The target is a beta/gamma crystallin from Micromonosporaceae.

Target sequence: MDKRIRTVAGMTVAGIVAMAGLQAQPAQAAVVVPESGLTVFEGTFAEILLHVARPDGSCLALPPSAGSLTGERIVSQVSAFTGPDCTGLQQNLGTFRTFTPGKYRSFRAFSF

Starting binder sequence: HLSISEKVFERFEKEPEEYGELRKFLEEYIFSPGTFINILHKKMPEASEEELIEFFLPEGFSEEEKKLWRKHMKILIKLVEELSQ

The two are predicted to dock like this:
């Protein structure tokens, strides 16, 4: 029996499948999120995939496994795009939200 | 000395009858519940309860899962508010 705490495929983690410990201790295992800037996570707040310390509106690729983000302190807006290189349909995501992985291929983030 | 997520999980352990269903929901649907709780707490001064619930709502949830999400998020937000005082 293994128990590496995971949420996968339908967002189930902690214990259904996967290396030791019956109860997760999620509070002690929380990922450290930078105090300022945009942080993009795999799935629903799993691992940090990228961090943009001072968003400047540049177009950046969005990793296909990304499914959540939070912008801290200086972040004013995030716009995500269905195509690469900020092409396709645009959706304003605000500064925090979840989204379906693979829905967006690129994004721009902005600072105050 | 304890982070807000640590306080929440401490309460979950002390009051399993009241919070067991919430804890189970978070652990089933959120990859890192502690990370999520810390982020939620940081956003609470900046967003309404409705925004917190709806902006974090995972896409692809069924209508039943959305109902559970809204129910449990209200409980979680109230608990985080209580423990932040």
């Amino acid at each position: 029996m293994d128990k590496r705490i995971r949420t996968v495929a339908g967002m189930t983690v902690a214990g259904i499948v996967a290396m030791a410990g019956l109860q997760a201790q999620p509070a002690q295992a929380a990922v450290v999120v930078p105090e300022s800037g945009l942080t993009v996570f795999e799935g629903t707040f799993a691992e940090i995939l990228l961090h943009v310390a001072r968003p400047d509106g540049s177009c950046l690729a969005l990793p296909p496994s990304a499914g959540s983000l939070t912008g801290e302190r200086i972040v004013s807006q995030v716009s995500a795009f269905t195509g690469p290189d900020c092409t396709g349909l645009q959706q304003n995501l605000g500064t925090f939200r979840t989204f379906t992985p693979g829905k967006y291929r690129s994004f721009r983030a902005f600072s105050f | 000395h304890l982070s807000i997520s640590e306080k929440v999980f401490e309460r979950f352990e002390k009051e399993p009858e009241e919070y067991g269903e919430l804890r189970k929901f978070l652990e089933e649907y959120i990859f890192s519940p502690g990370t999520f709780i810390n982020i939620l707490h940081k956003k609470m001064p900046e967003a309404s309860e409705e925004e917190l619930i709806e902006f974090f709502l995972p896409e692809g949830f069924s209508e039943e899962e959305k109902k559970l999400w809204r129910k449990h998020m209200k409980i979680l937000i109230k608990l985080v508010e209580e423990l932040s005082q």

Nothing here was measured in the laboratory; all structures and effects on binding are model predictions.

## Trial 1: S32N

Binder loop residue S32, which only grazes target A30, T44 and F45, becomes asparagine. The edit is predicted to boost binding greatly, and the variant becomes the running best. N32 hydrogen-bonds to the backbone of target A29, while binder T35 gains packing against target F41 and F45, and binder E59 against target K103. The longer amide probably reaches a backbone partner that serine cannot.

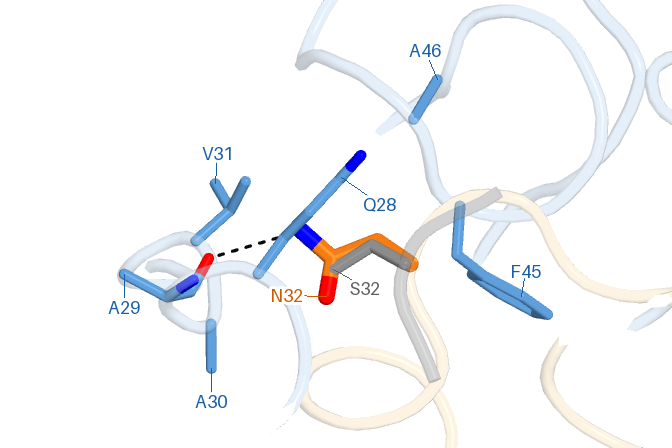
S32N near target A29, A30 and F45, with the old side chain gray, the new one orange and target residues blue. In every panel, a dashed line is a polar contact in that particular model; the text follows the consensus of the predictions, so the two can differ.

## Trial 2: F9L

F9L replaces a ring in the binder's first helix that rests against target A27. Predicted binding is essentially unchanged, so F9 stays. Leucine makes no lasting target contact, which suggests that the A27 contact contributes little.

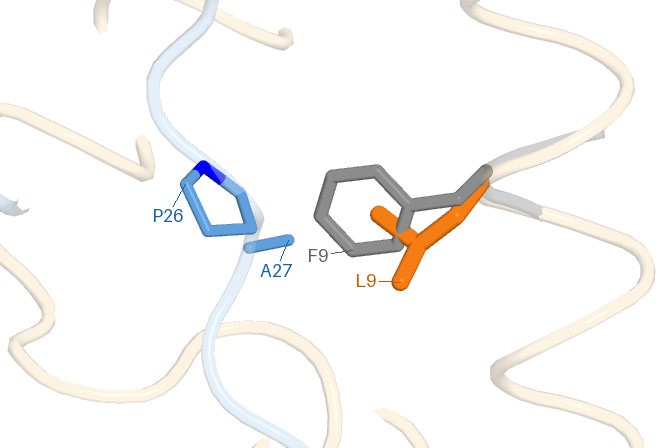
F9L beside target P26 and A27.

## Trial 3: K43R

K43R alters a lysine in binder helix 3 that hydrogen-bonds to the backbone of target G71, forms a salt bridge with E72 and lies against F96. This is expected to hurt badly and is not kept. Arginine retains the G71 and F96 contacts and adds packing and a hydrogen bond with target T95, but loses the salt bridge. Its broader charged group may fit poorly beside E72.

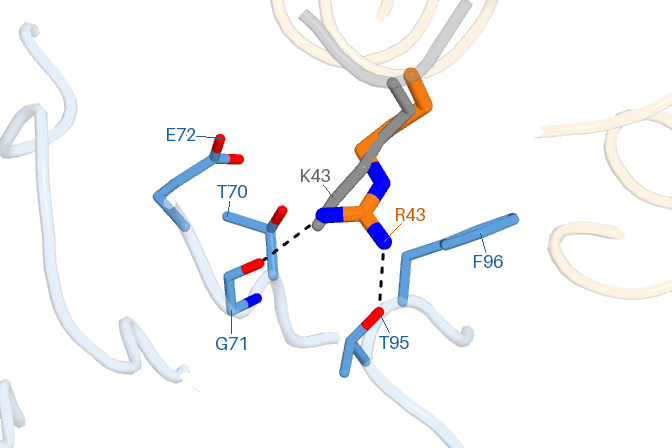
K43R among target G71, E72, T95 and F96.

## Trial 4: I39F

In binder helix 3, I39F changes a residue nestled among target V33, F41, F45 and T70. The edit is predicted to diminish binding sharply, and I39 stays. The model cannot place the variant reliably; a rigid ring may be too large for this mostly nonpolar site.

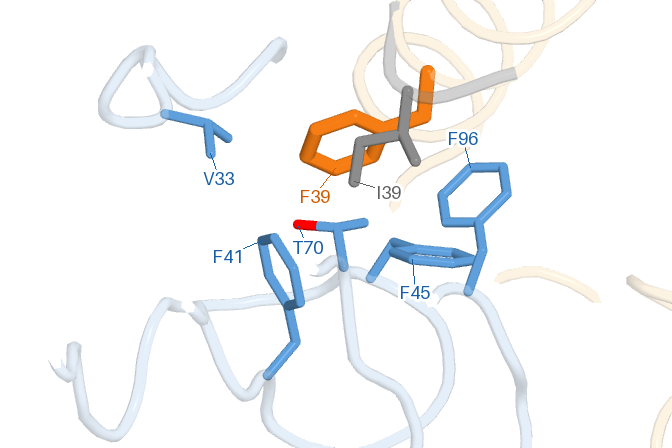
I39F with target V33, F41, F45 and T70.

## Trial 5: T35W

Binder T35, in helix 3, hydrogen-bonds to the backbone of target V31 and touches F41 and F45. Replacing it with tryptophan is expected to hurt severely, so the running best stands. No dependable binding arrangement emerges. The indole probably crowds a tight space, and it also removes threonine's hydroxyl.

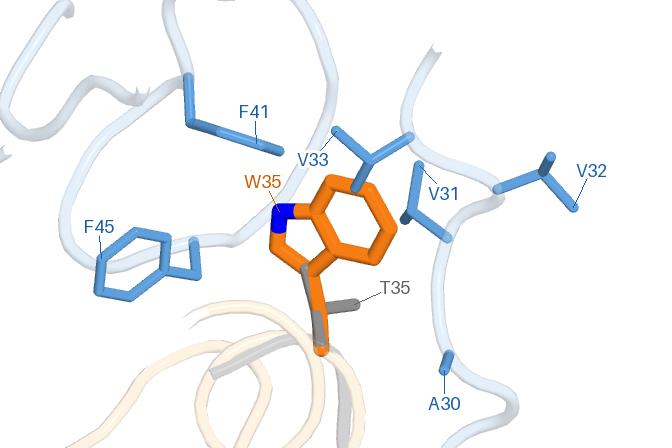
T35W laid onto the earlier design's pose, near target V31, F41 and F45.

## Trial 6: F36S

F36S substitutes serine for the binder helix 3 ring that meets target F45. A large loss of binding is predicted, and the edit is dropped. The binder's placement becomes uncertain, plausibly because a small polar side chain cannot replace the packing between two rings.

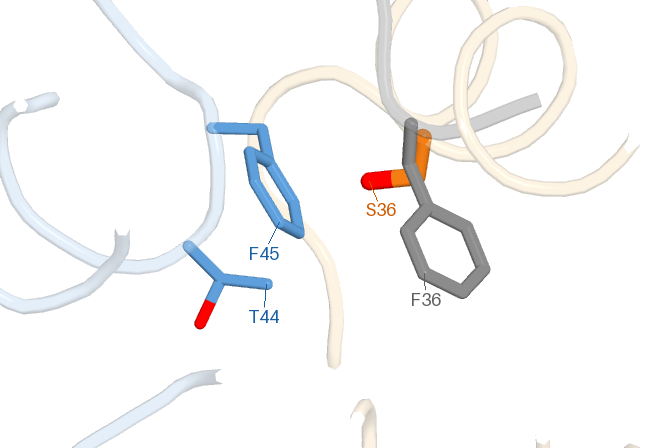
F36S beside target T44 and F45.

## Trial 7: A47G

A47G removes the methyl group of a binder loop residue that touches target F96. The edit is expected to hurt greatly, so alanine remains. The modelled complex is too uncertain to assign contacts. Lost packing and a more flexible backbone could both contribute.

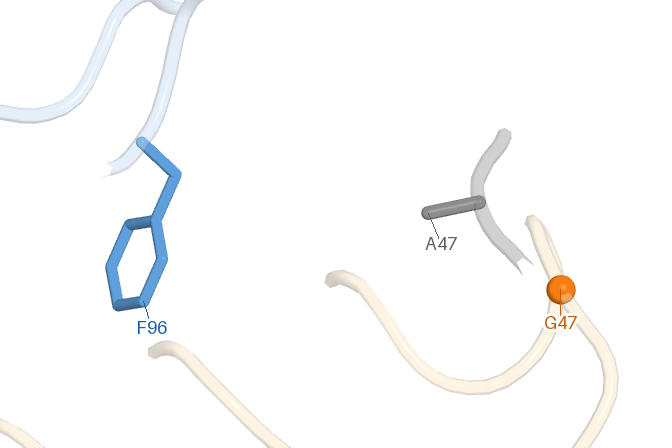
A47G beside target F96.

## Trial 8: E59L

Binder loop residue E59 becomes leucine. The glutamate hydrogen-bonds to the backbone and side chain of target T100, lies against F99 and K103, and forms a salt bridge with K103. Binding is predicted to diminish steeply, and E59 is retained. The variant has no trustworthy docked position, probably because leucine supplies neither the charge nor the side-chain hydrogen bonds.

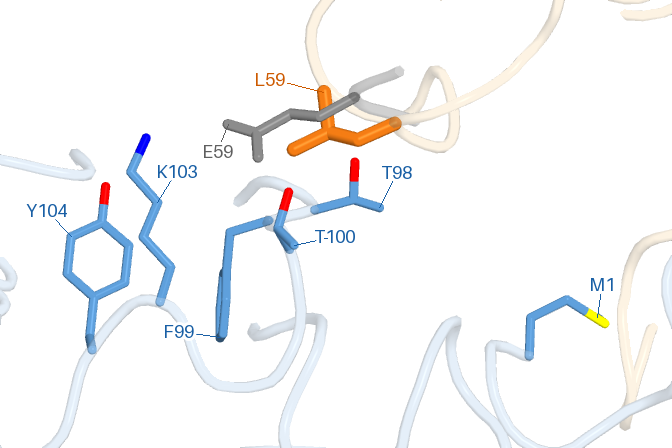
E59L near target F99, T100 and K103.

## Trial 9: I39H

I39H puts histidine where the binder's isoleucine meets target V33, F41, F45 and T70. This is expected to hurt badly and is discarded. As with phenylalanine, the model finds no convincing complex. The two results suggest that flat rings fit poorly here, with histidine's polarity a possible further cost.

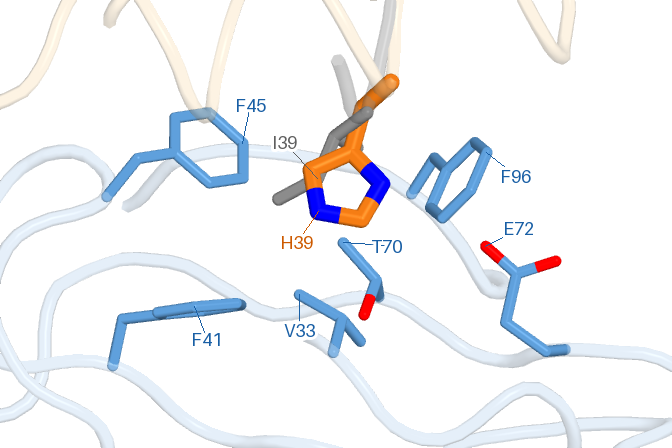
I39H with target V33, F41, F45 and T70.

## Trial 10: L26V

L26V shortens a residue in binder helix 2 that has no persistent target contact. The edit is predicted to diminish binding greatly, so L26 stays. Valine makes no stable contact either, but the binder shifts on the target. Binder K42 gains a hydrogen bond to the backbone of target V33, while binder F31 loses its backbone bond with target T44, and binder F9 and T35 lose packing against target A27 and F41, respectively. Leucine may support the fold that positions these residues.

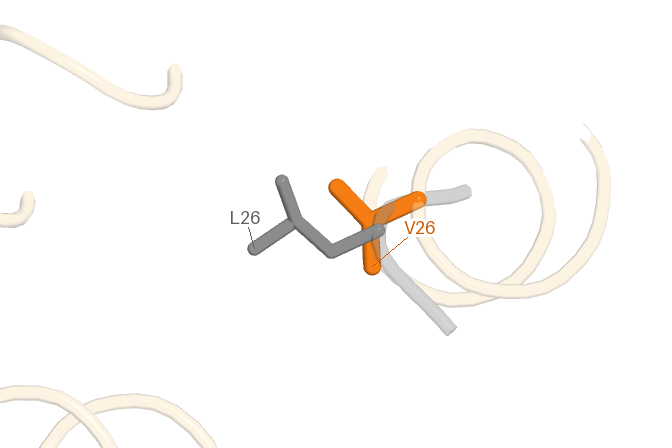
L26V, with no target residue close enough to be drawn.

## Trial 11: F55N

F55N changes a residue in binder helix 4 that rests on target F96 and R97 and shares a backbone hydrogen bond with T98. The edit is expected to help and joins S32N in the running best. Asparagine preserves those contacts and adds a hydrogen bond to the backbone of target F96, the likely source of the gain. Elsewhere, binder F31 and F56 gain packing against target R6 and R97, respectively. Binder K42 loses its salt bridge with target E35, and binder E59 its packing against target K103.

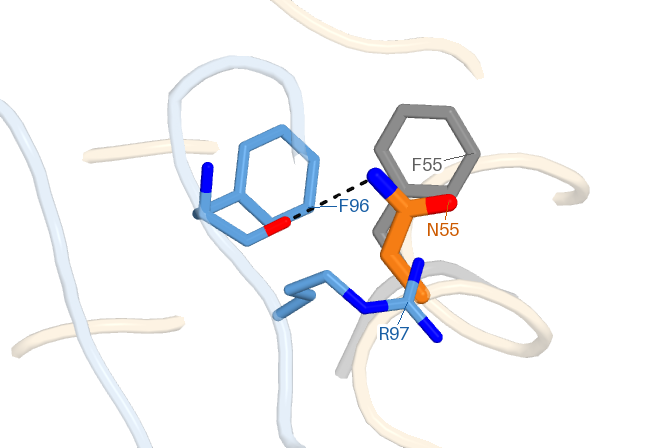
F55N beside target F96 and R97.

## Trial 12: F31D

Binder loop residue F31, which touches target R6 and A46 and shares a backbone hydrogen bond with T44, becomes aspartate. A large boost in binding is predicted, and the edit is carried forward. D31 gives up R6 but keeps the other contacts, adding packing against T44 and hydrogen bonds to its backbone and hydroxyl. Binder N32 also gains a backbone bond with target T44 and packing against Q28. A short hydrogen-bond acceptor appears to suit this target loop better than a ring.

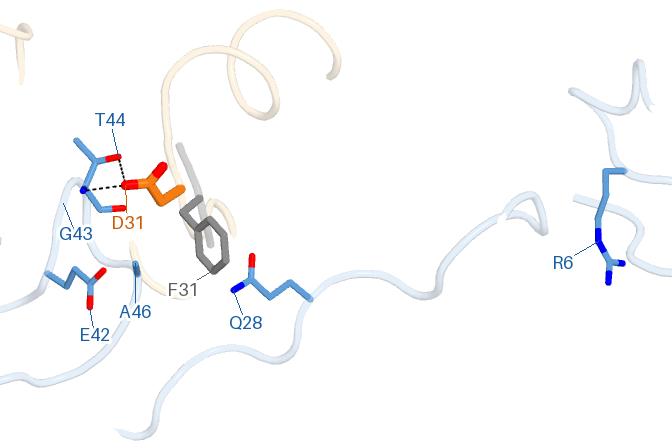
F31D near target R6, Q28, T44 and A46.

## Trial 13: N38M

N38M replaces a residue in binder helix 3 that only brushes target A30. The edit is expected neither to help nor to hurt, and is not adopted. Methionine settles against A30, but this small contact probably adds little.

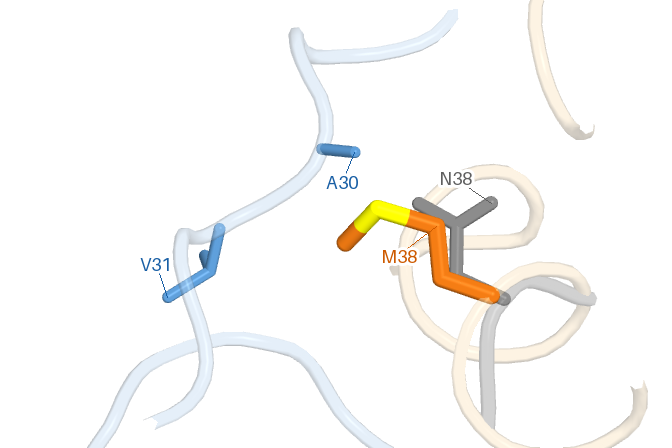
N38M beside target A30 and V31.

## Trial 14: I30V

I30V trims a binder loop residue in marginal contact with target T44. Predicted binding holds about level, leaving I30 in place. Valine packs against T44, while binder D31 loses some of its hydrogen bonds to that residue. The gain and loss may offset each other.

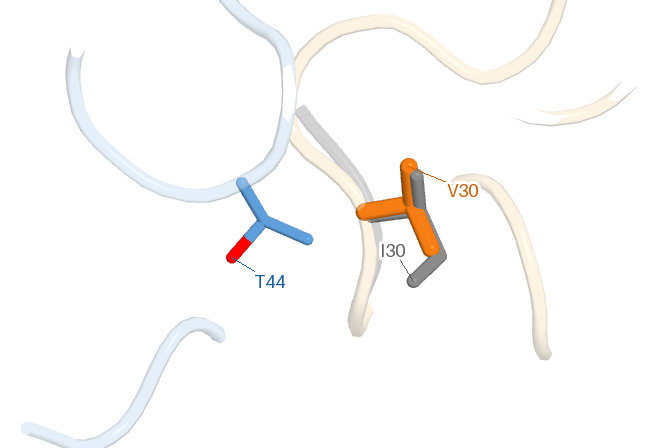
I30V beside target T44.

## Trial 15: D31E

D31E lengthens the binder aspartate that hydrogen-bonds to target T44 and touches T44 and A46. No appreciable change in binding is expected, and D31 stays. Glutamate lies against target G43 and A46 and bonds to T44 only through its own backbone. Aspartate's particular side-chain bonds therefore seem dispensable, perhaps because the new packing compensates.

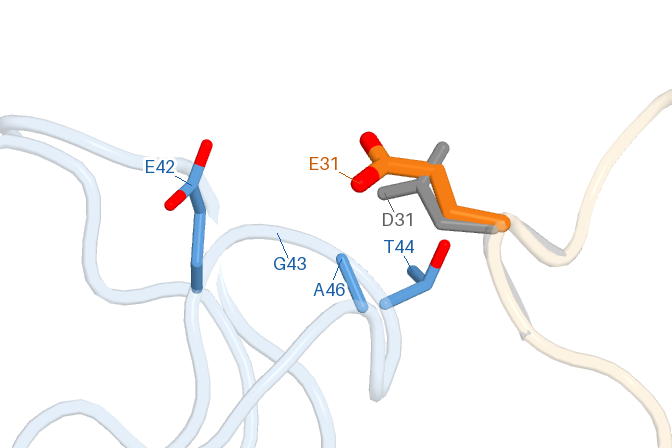
D31E near target G43, T44 and A46.

## Trial 16: G34A

G34A adds a methyl group in binder helix 3, where glycine scarcely reaches target A30. The predicted effect is neutral, so the running best is unchanged. Alanine rests against A30, and as with N38M, extra packing there appears to offer little.

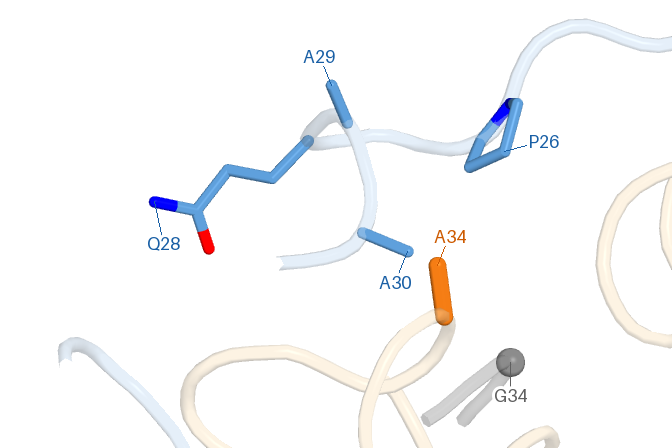
G34A near target Q28, A29 and A30.

## What the target wants from a binder

The best design overall carries F31D/S32N/F55N. It is predicted to bind far better than the start, with a confidently modelled interface.

Final binder sequence: HLSISEKVFERFEKEPEEYGELRKFLEEYIDNPGTFINILHKKMPEASEEELIENFLPEGFSEEEKKLWRKHMKILIKLVEELSQ

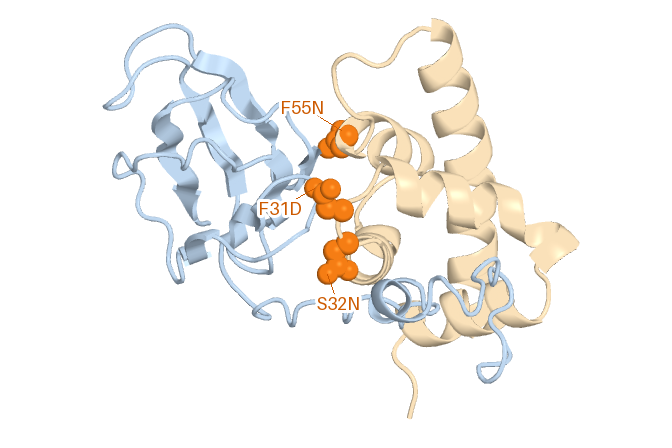
The final complex, with the target pale blue, the binder pale orange and the F31D/S32N/F55N side chains as orange spheres.

The predictions favor a closely fitted, largely nonpolar center. Binder T35, F36 and I39 cover the surface around target F41 and F45, with a small hydroxyl-bearing residue preferred at 35, a large hydrophobic one at 36 and a branched aliphatic one at 39. Binder A47, L52 and F56 pack against target F96, although positions 52 and 56 are untested.

Around this center, the predictions favor polar binder residues: aspartate or glutamate at 31 beside target T44, asparagines at 32 and 55 to reach the target backbone, lysine at 43 for target E72, and glutamate at 59 for target T100 and K103.

They disfavor bulky rings at binder positions 35 and 39, serine at 36, arginine at 43, glycine at 47 and leucine at 59, as well as valine at 26, even though that position lies outside the interface. Packing against target A27 or A30 makes little predicted difference.